Mutational analysis of a nanobody designed against a Paenibacillus response regulator

The target was a response regulator from Paenibacillus.

Target sequence: MESKSMLYIGQDPINLQLVRYLLSKKFPHIKLIQVGSSDEAMSKLGEDSPALVLVDIQLPITEEYTIPDKLKQQADHESTPIWAVSGCVMEQDIIRAYRSGFDRYFTKPLHLLSFTHHLRRELDG

Starting nanobody, numbered sequentially rather than by an antibody scheme: QLQLVESGGGLVQAGGSMRLSCAASRNISGYVMGWHRQAPGKQRELVAKILVDIIKYADSVKGRFTISRDNTKNTVYLQMNSLKVEDTAVYYCAAENIYTGQEYWGQGTQVTVSS

All structures and binding outcomes were computational predictions, and none was confirmed by experiment.

1. The first candidate, L51H/I98V, ranked far lower than the starting design, which remained the parent sequence. Binder L51, in CDR2, had rested against target Y98, and binder I98, in CDR3, against target I94. The mutant could not be placed reliably on the target. A more polar residue at one hydrophobic contact and a shorter one at the other may both have loosened the fit, but their effects could not be separated.

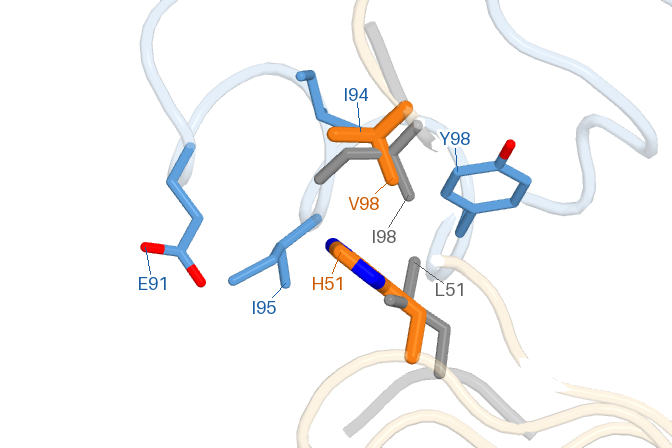
Binder mutations L51H/I98V, with the old side chains in gray, the new ones in orange and target E91, I94, I95 and Y98 in blue. Dashes in these pictures mark polar contacts in a single prediction; the description keeps to bonds found in a majority of the models.

2. N97D, in CDR3, left predicted affinity essentially unchanged and was not retained. Neither asparagine nor aspartate made lasting contact with the target, which probably explained why the added charge was tolerated.

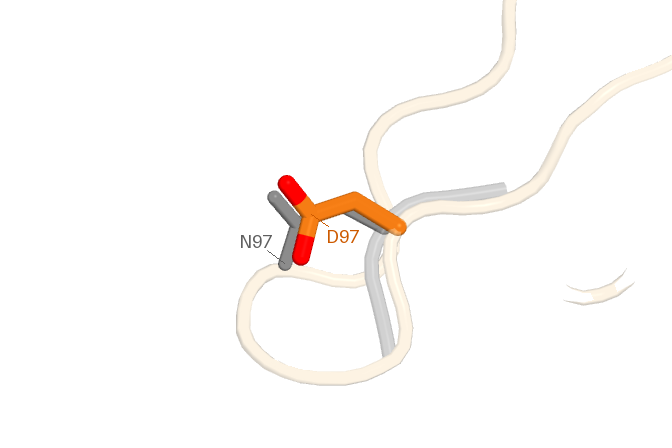
Binder mutation N97D, with no target residue near enough to be drawn.

3. L51V/G101K was predicted to bind more weakly and was discarded. In the parent sequence, L51 lay against target Y98, while the backbone of G101, in CDR3, hydrogen-bonded to target H118. No dependable bound arrangement emerged for the mutant. Valine may have been too short to reach the tyrosine, or lysine poorly suited to a target surface bearing histidines and arginines.

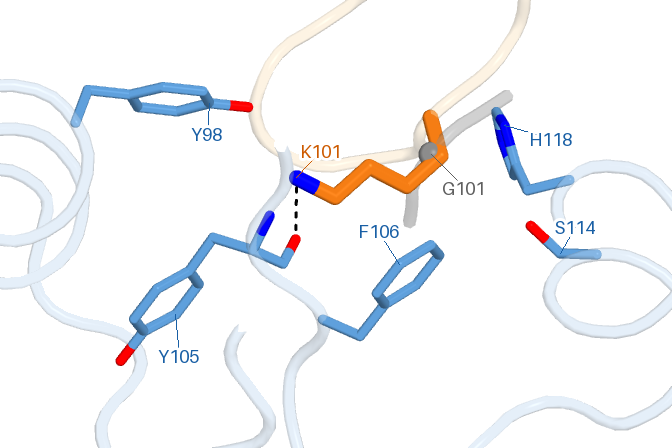
Binder mutation G101K with target Y98, Y105, F106, S114 and H118.

4. With the CDR3 mutation E96Q, predicted affinity fell, and the parent sequence was kept. The glutamate had formed a salt bridge with target R104 and leaned on target H118. Glutamine preserves the size of that side chain but removes its charge, so loss of the ion pair was the likely cause, although the mutant complex was too uncertain to inspect.

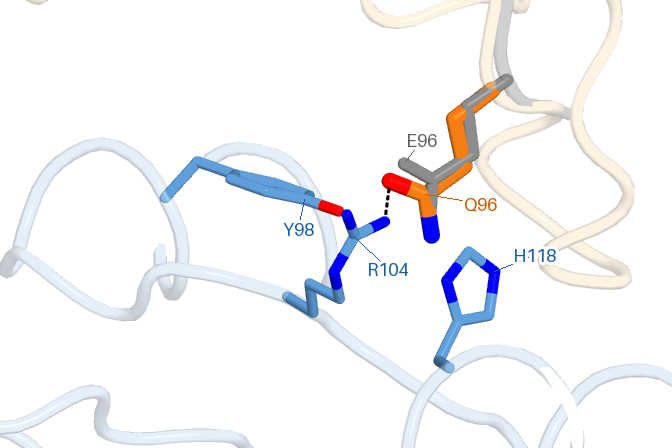
Binder mutation E96Q with target Y98, R104 and H118.

5. S29G, in CDR1, was computed to be neutral and was not adopted. The position had no persistent contact with the target before or after the mutation, so the serine side chain appeared to contribute little.

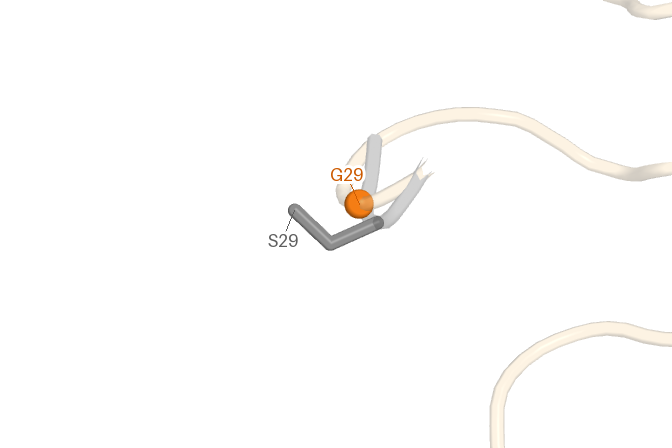
Binder mutation S29G, with no target residue within drawing range.

6. V52R/Y99W ranked higher and became the parent sequence. In CDR2, V52 had only grazed target I95, whereas arginine lay against that residue and reached target E91 to form a salt bridge. Its long aliphatic stem and charged tip seemed well suited to a hydrophobic residue beside an acidic one. In CDR3, W99 kept the tyrosine's contact with target I94 and its backbone hydrogen bonding to target T107, while adding packing against target V89 and T107 and a hydrogen bond to the V89 backbone. Elsewhere, binder L51 gained contact with target I95, and binder T100 lost its backbone hydrogen bond to target S114. Because the mutations arrived together, neither could be credited alone.

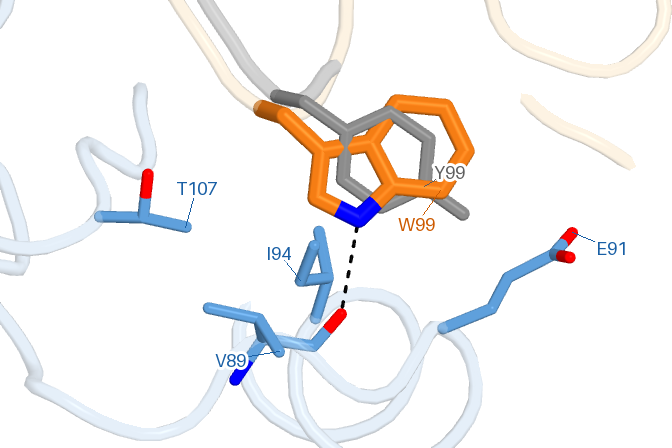
Binder mutation Y99W with target V89, E91, I94 and T107.

7. The CDR3 pair I98S/G101T was computed to be strongly unfavorable and was rejected. Binder I98 had covered target I94, and the G101 backbone had bonded to target H118, but the mutant had no well-defined binding mode. A small, polar serine would be a poor partner for the target isoleucine, and the branched threonine might also have strained the loop.

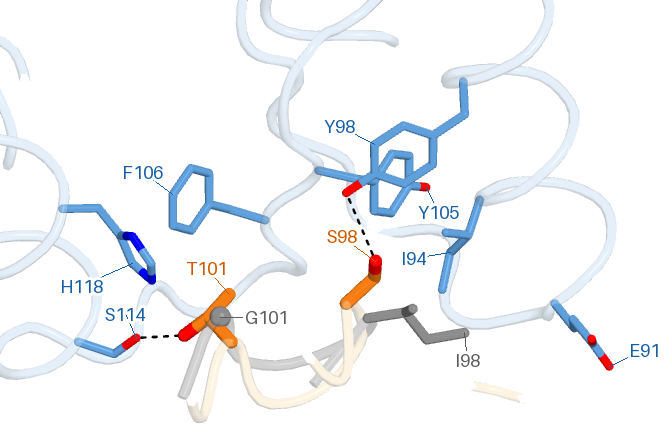
Binder mutations I98S/G101T with target residues including I94, Y98, F106 and H118.

8. Predicted affinity fell sharply with L51W/R52N, leaving the parent sequence in place. Binder L51 had fitted against target I95 and Y98, and R52 had engaged target E91 and I95. The mutant's position on the target was uncertain, so its contacts could not be assigned. Tryptophan may have overfilled the leucine's site, while the short, neutral asparagine could not have preserved the salt bridge.

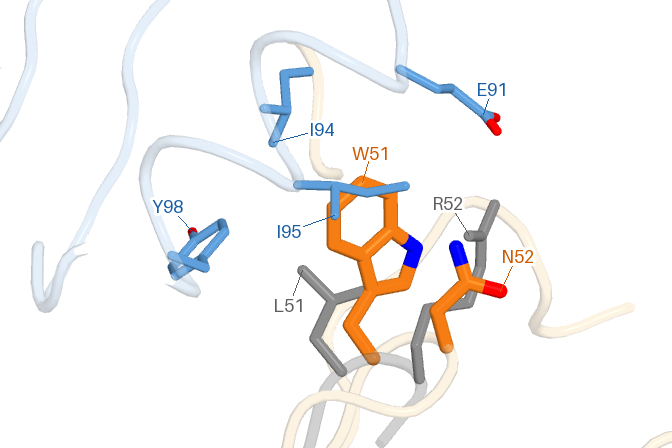
Binder mutations L51W/R52N with target E91, I94, I95 and Y98.

9. L51Q/G101N ranked far lower and was not carried forward. Binder Q51 still touched target I95 but had lost the leucine's contact with target Y98. Binder N101 kept the backbone hydrogen bond to target H118, added a hydrogen bond to the backbone of target Y105 and settled against target F106. Elsewhere, binder E103 gained a salt bridge with target R104, while W99 and T100 lost their packing against target V89 and H111, respectively. The pattern suggested that a polar amide at the hydrophobic position 51 cost more than the new contacts could repay.

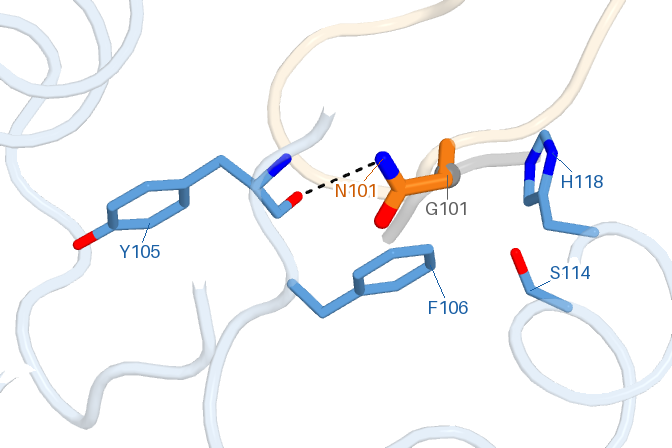
Binder mutation G101N with target Y105, F106, S114 and H118.

10. The candidate carrying D53Q/G101Y was predicted to bind more weakly and was set aside. In CDR2, D53 had formed a salt bridge with target R99, whereas glutamine found no stable partner. Binder Y101 spread across target F106, S114 and H118, hydrogen-bonded to target T107 and retained the backbone bond to H118. Nearby, binder W99 gained contact with target E91 but lost a backbone hydrogen bond to T107, and binder T100 parted from target H111. Either the missing charge or crowding of CDR3 by the aromatic ring could have outweighed the added contacts.

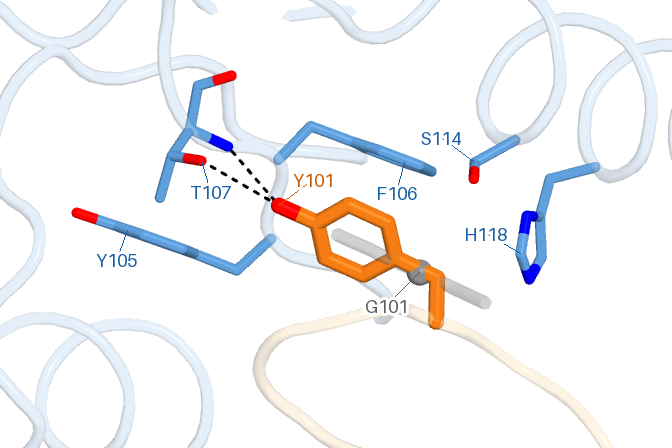
Binder mutation G101Y with target Y105, F106, T107, S114 and H118.

11. E103D, in CDR3, ranked about level with the parent sequence, which was retained. The glutamate had lain against target H118 and paired with target R121. The shorter aspartate gave up both contacts and hydrogen-bonded to target H117, while binder T100 recovered its backbone bond to target S114. These exchanges apparently balanced, suggesting that the R121 salt bridge was replaceable.

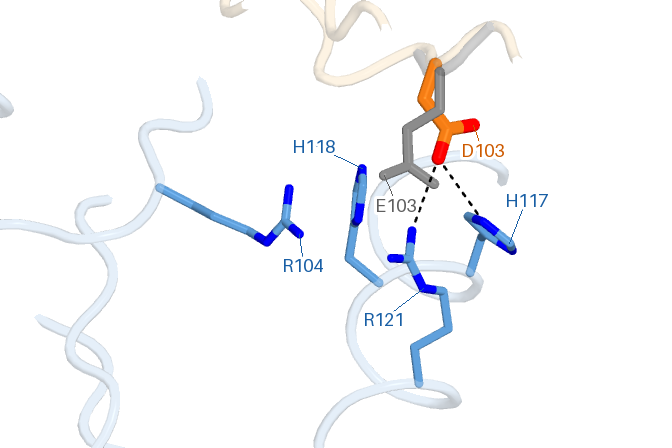
Binder mutation E103D with target R104, H117, H118 and R121.

12. L51M/R52N was computed to be unfavorable and was dropped. Methionine preserved the leucine's contacts with target I95 and Y98 and extended to target I94, and binder T100 regained its bond to target S114. Binder N52, however, only brushed target E91 and I95, making loss of the arginine's salt bridge and packing the likelier cause. The decline was smaller than for candidate 8, which shared R52N, implying that flexible methionine fitted position 51 better than bulky tryptophan.

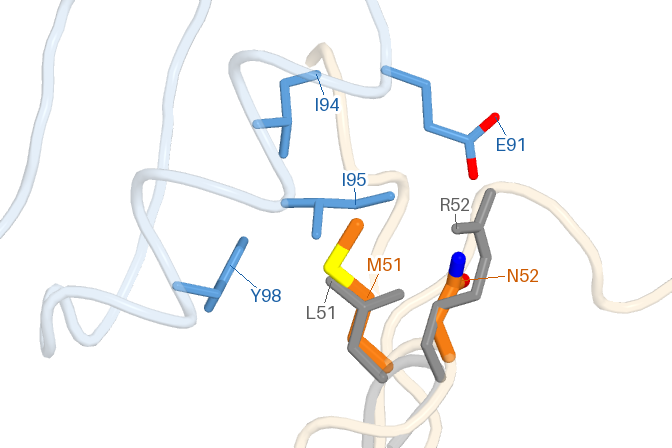
Binder mutations L51M/R52N with target E91, I94, I95 and Y98.

13. G101N alone was predicted to bind far more tightly, and this candidate became the parent sequence. Asparagine kept the glycine's backbone hydrogen bond to target H118 and added both a hydrogen bond to the backbone of target Y105 and contact with target F106. A compact amide thus appeared to occupy space that glycine had left empty while satisfying a main-chain polar group. Binder W99 also gained contact with target E91, and T100 exchanged its contact with target H111 for the backbone bond to target S114. Candidate 9 differed from this one only by L51Q, so its poor ranking could now be traced to that glutamine.

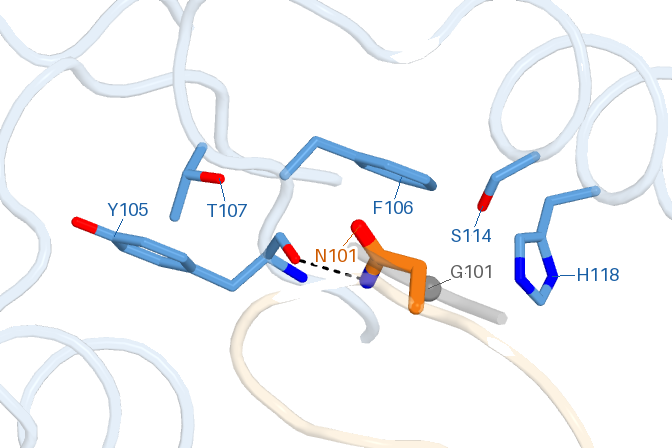
Binder mutation G101N with target Y105, F106, T107, S114 and H118.

14. I54E/Q102E ranked lower than the new parent sequence and was not kept. Binder I54, in CDR2, had rested on target Y98 and R99. Glutamate stayed against R99 and formed a salt bridge with it, but left Y98, and binder D53 lost its own bridge to R99. One ion pair therefore seemed merely to replace another, at the expense of hydrophobic contact. In CDR3, Q102 had made no lasting contact and E102 scarcely reached target S114, although an effect of its charge could not be excluded. Binder T100 also regained contact with target H111.

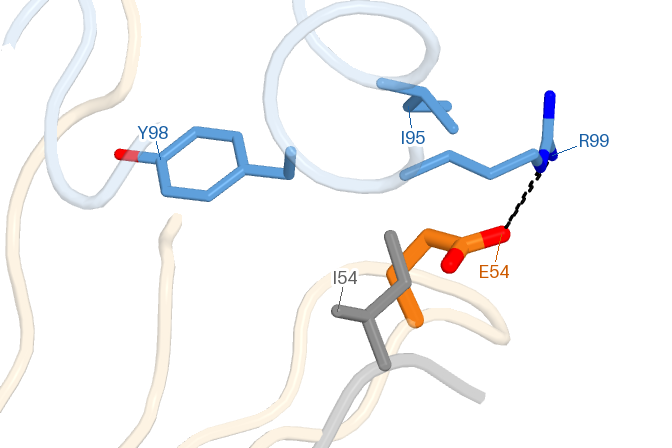
Binder mutation I54E with target I95, Y98 and R99.

15. Predicted affinity held steady with I28T/N97D, and the parent sequence stood. Neither position 28 in CDR1 nor position 97 in CDR3 engaged the target consistently in either form. Binder W99 lost a backbone hydrogen bond to target T107 without evident cost.

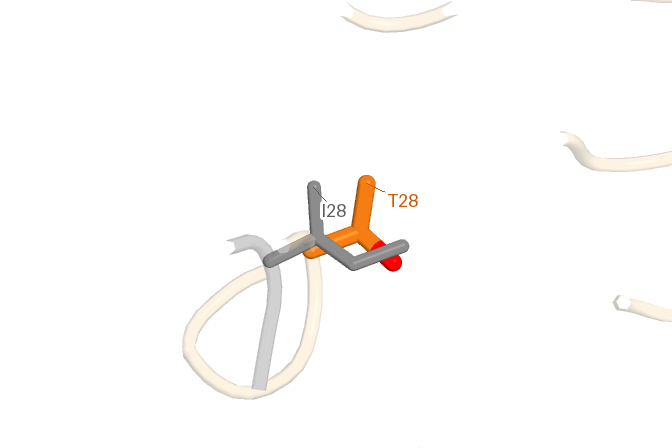
Binder mutation I28T, with no target residue close enough to appear.

16. W99F was computed to be neutral, so tryptophan was retained. Phenylalanine maintained the packing against target E91 and I94 but lacked the hydrogen bonds to target V89 and T107. An aromatic surface therefore seemed to matter more here than those bonds. This also hinted that V52R had contributed to the gain in candidate 6, although it was never tested alone.

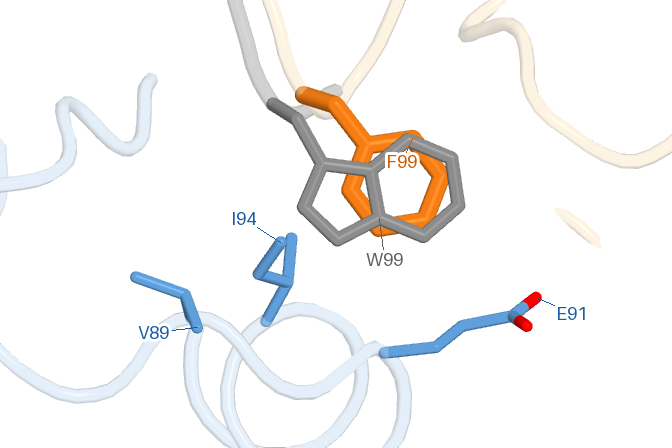
Binder mutation W99F with target V89, E91 and I94.

The best design overall was candidate 13, which carried V52R/Y99W/G101N. It ranked far higher than the starting nanobody, and its interface was predicted with confidence.

Final sequence: QLQLVESGGGLVQAGGSMRLSCAASRNISGYVMGWHRQAPGKQRELVAKILRDIIKYADSVKGRFTISRDNTKNTVYLQMNSLKVEDTAVYYCAAENIWTNQEYWGQGTQVTVSS

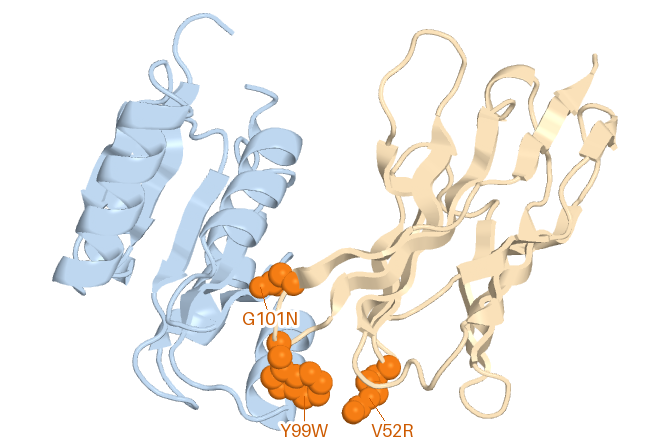
The whole final complex, with the target in pale blue, the binder in pale orange and the side chains introduced by V52R/Y99W/G101N as orange spheres.

Taken together, the predictions favored a binder that covered the target's helical patch of I94, I95 and Y98 with nonpolar side chains. Binder V32, L51, I54 and I98 supplied this surface, along with an aromatic ring at position 99, where tryptophan and phenylalanine served about equally. Complementary charges surrounded it: binder R52 paired with target E91, D53 with target R99, K56 with target D103 and E96 with target R104, the last having the most direct support from a single mutation. At binder position 101, the predictions strongly favored asparagine, a small polar residue able to engage the target's Y105 backbone and F106. Binder position 103 accepted either acidic residue, and positions 28, 29 and 97 tolerated the substitutions tried.

The clearest changes to avoid were glutamine at binder position 51 and removal of the charge at position 96. Candidates that markedly changed the size of L51, shortened I98, placed a charge at position 54, neutralized R52 or D53, or put lysine, threonine or tyrosine at position 101 also ranked lower, although each carried a second mutation. In these predictions, new contacts were rewarded when the hydrophobic patch stayed covered and its neighboring salt bridges remained intact.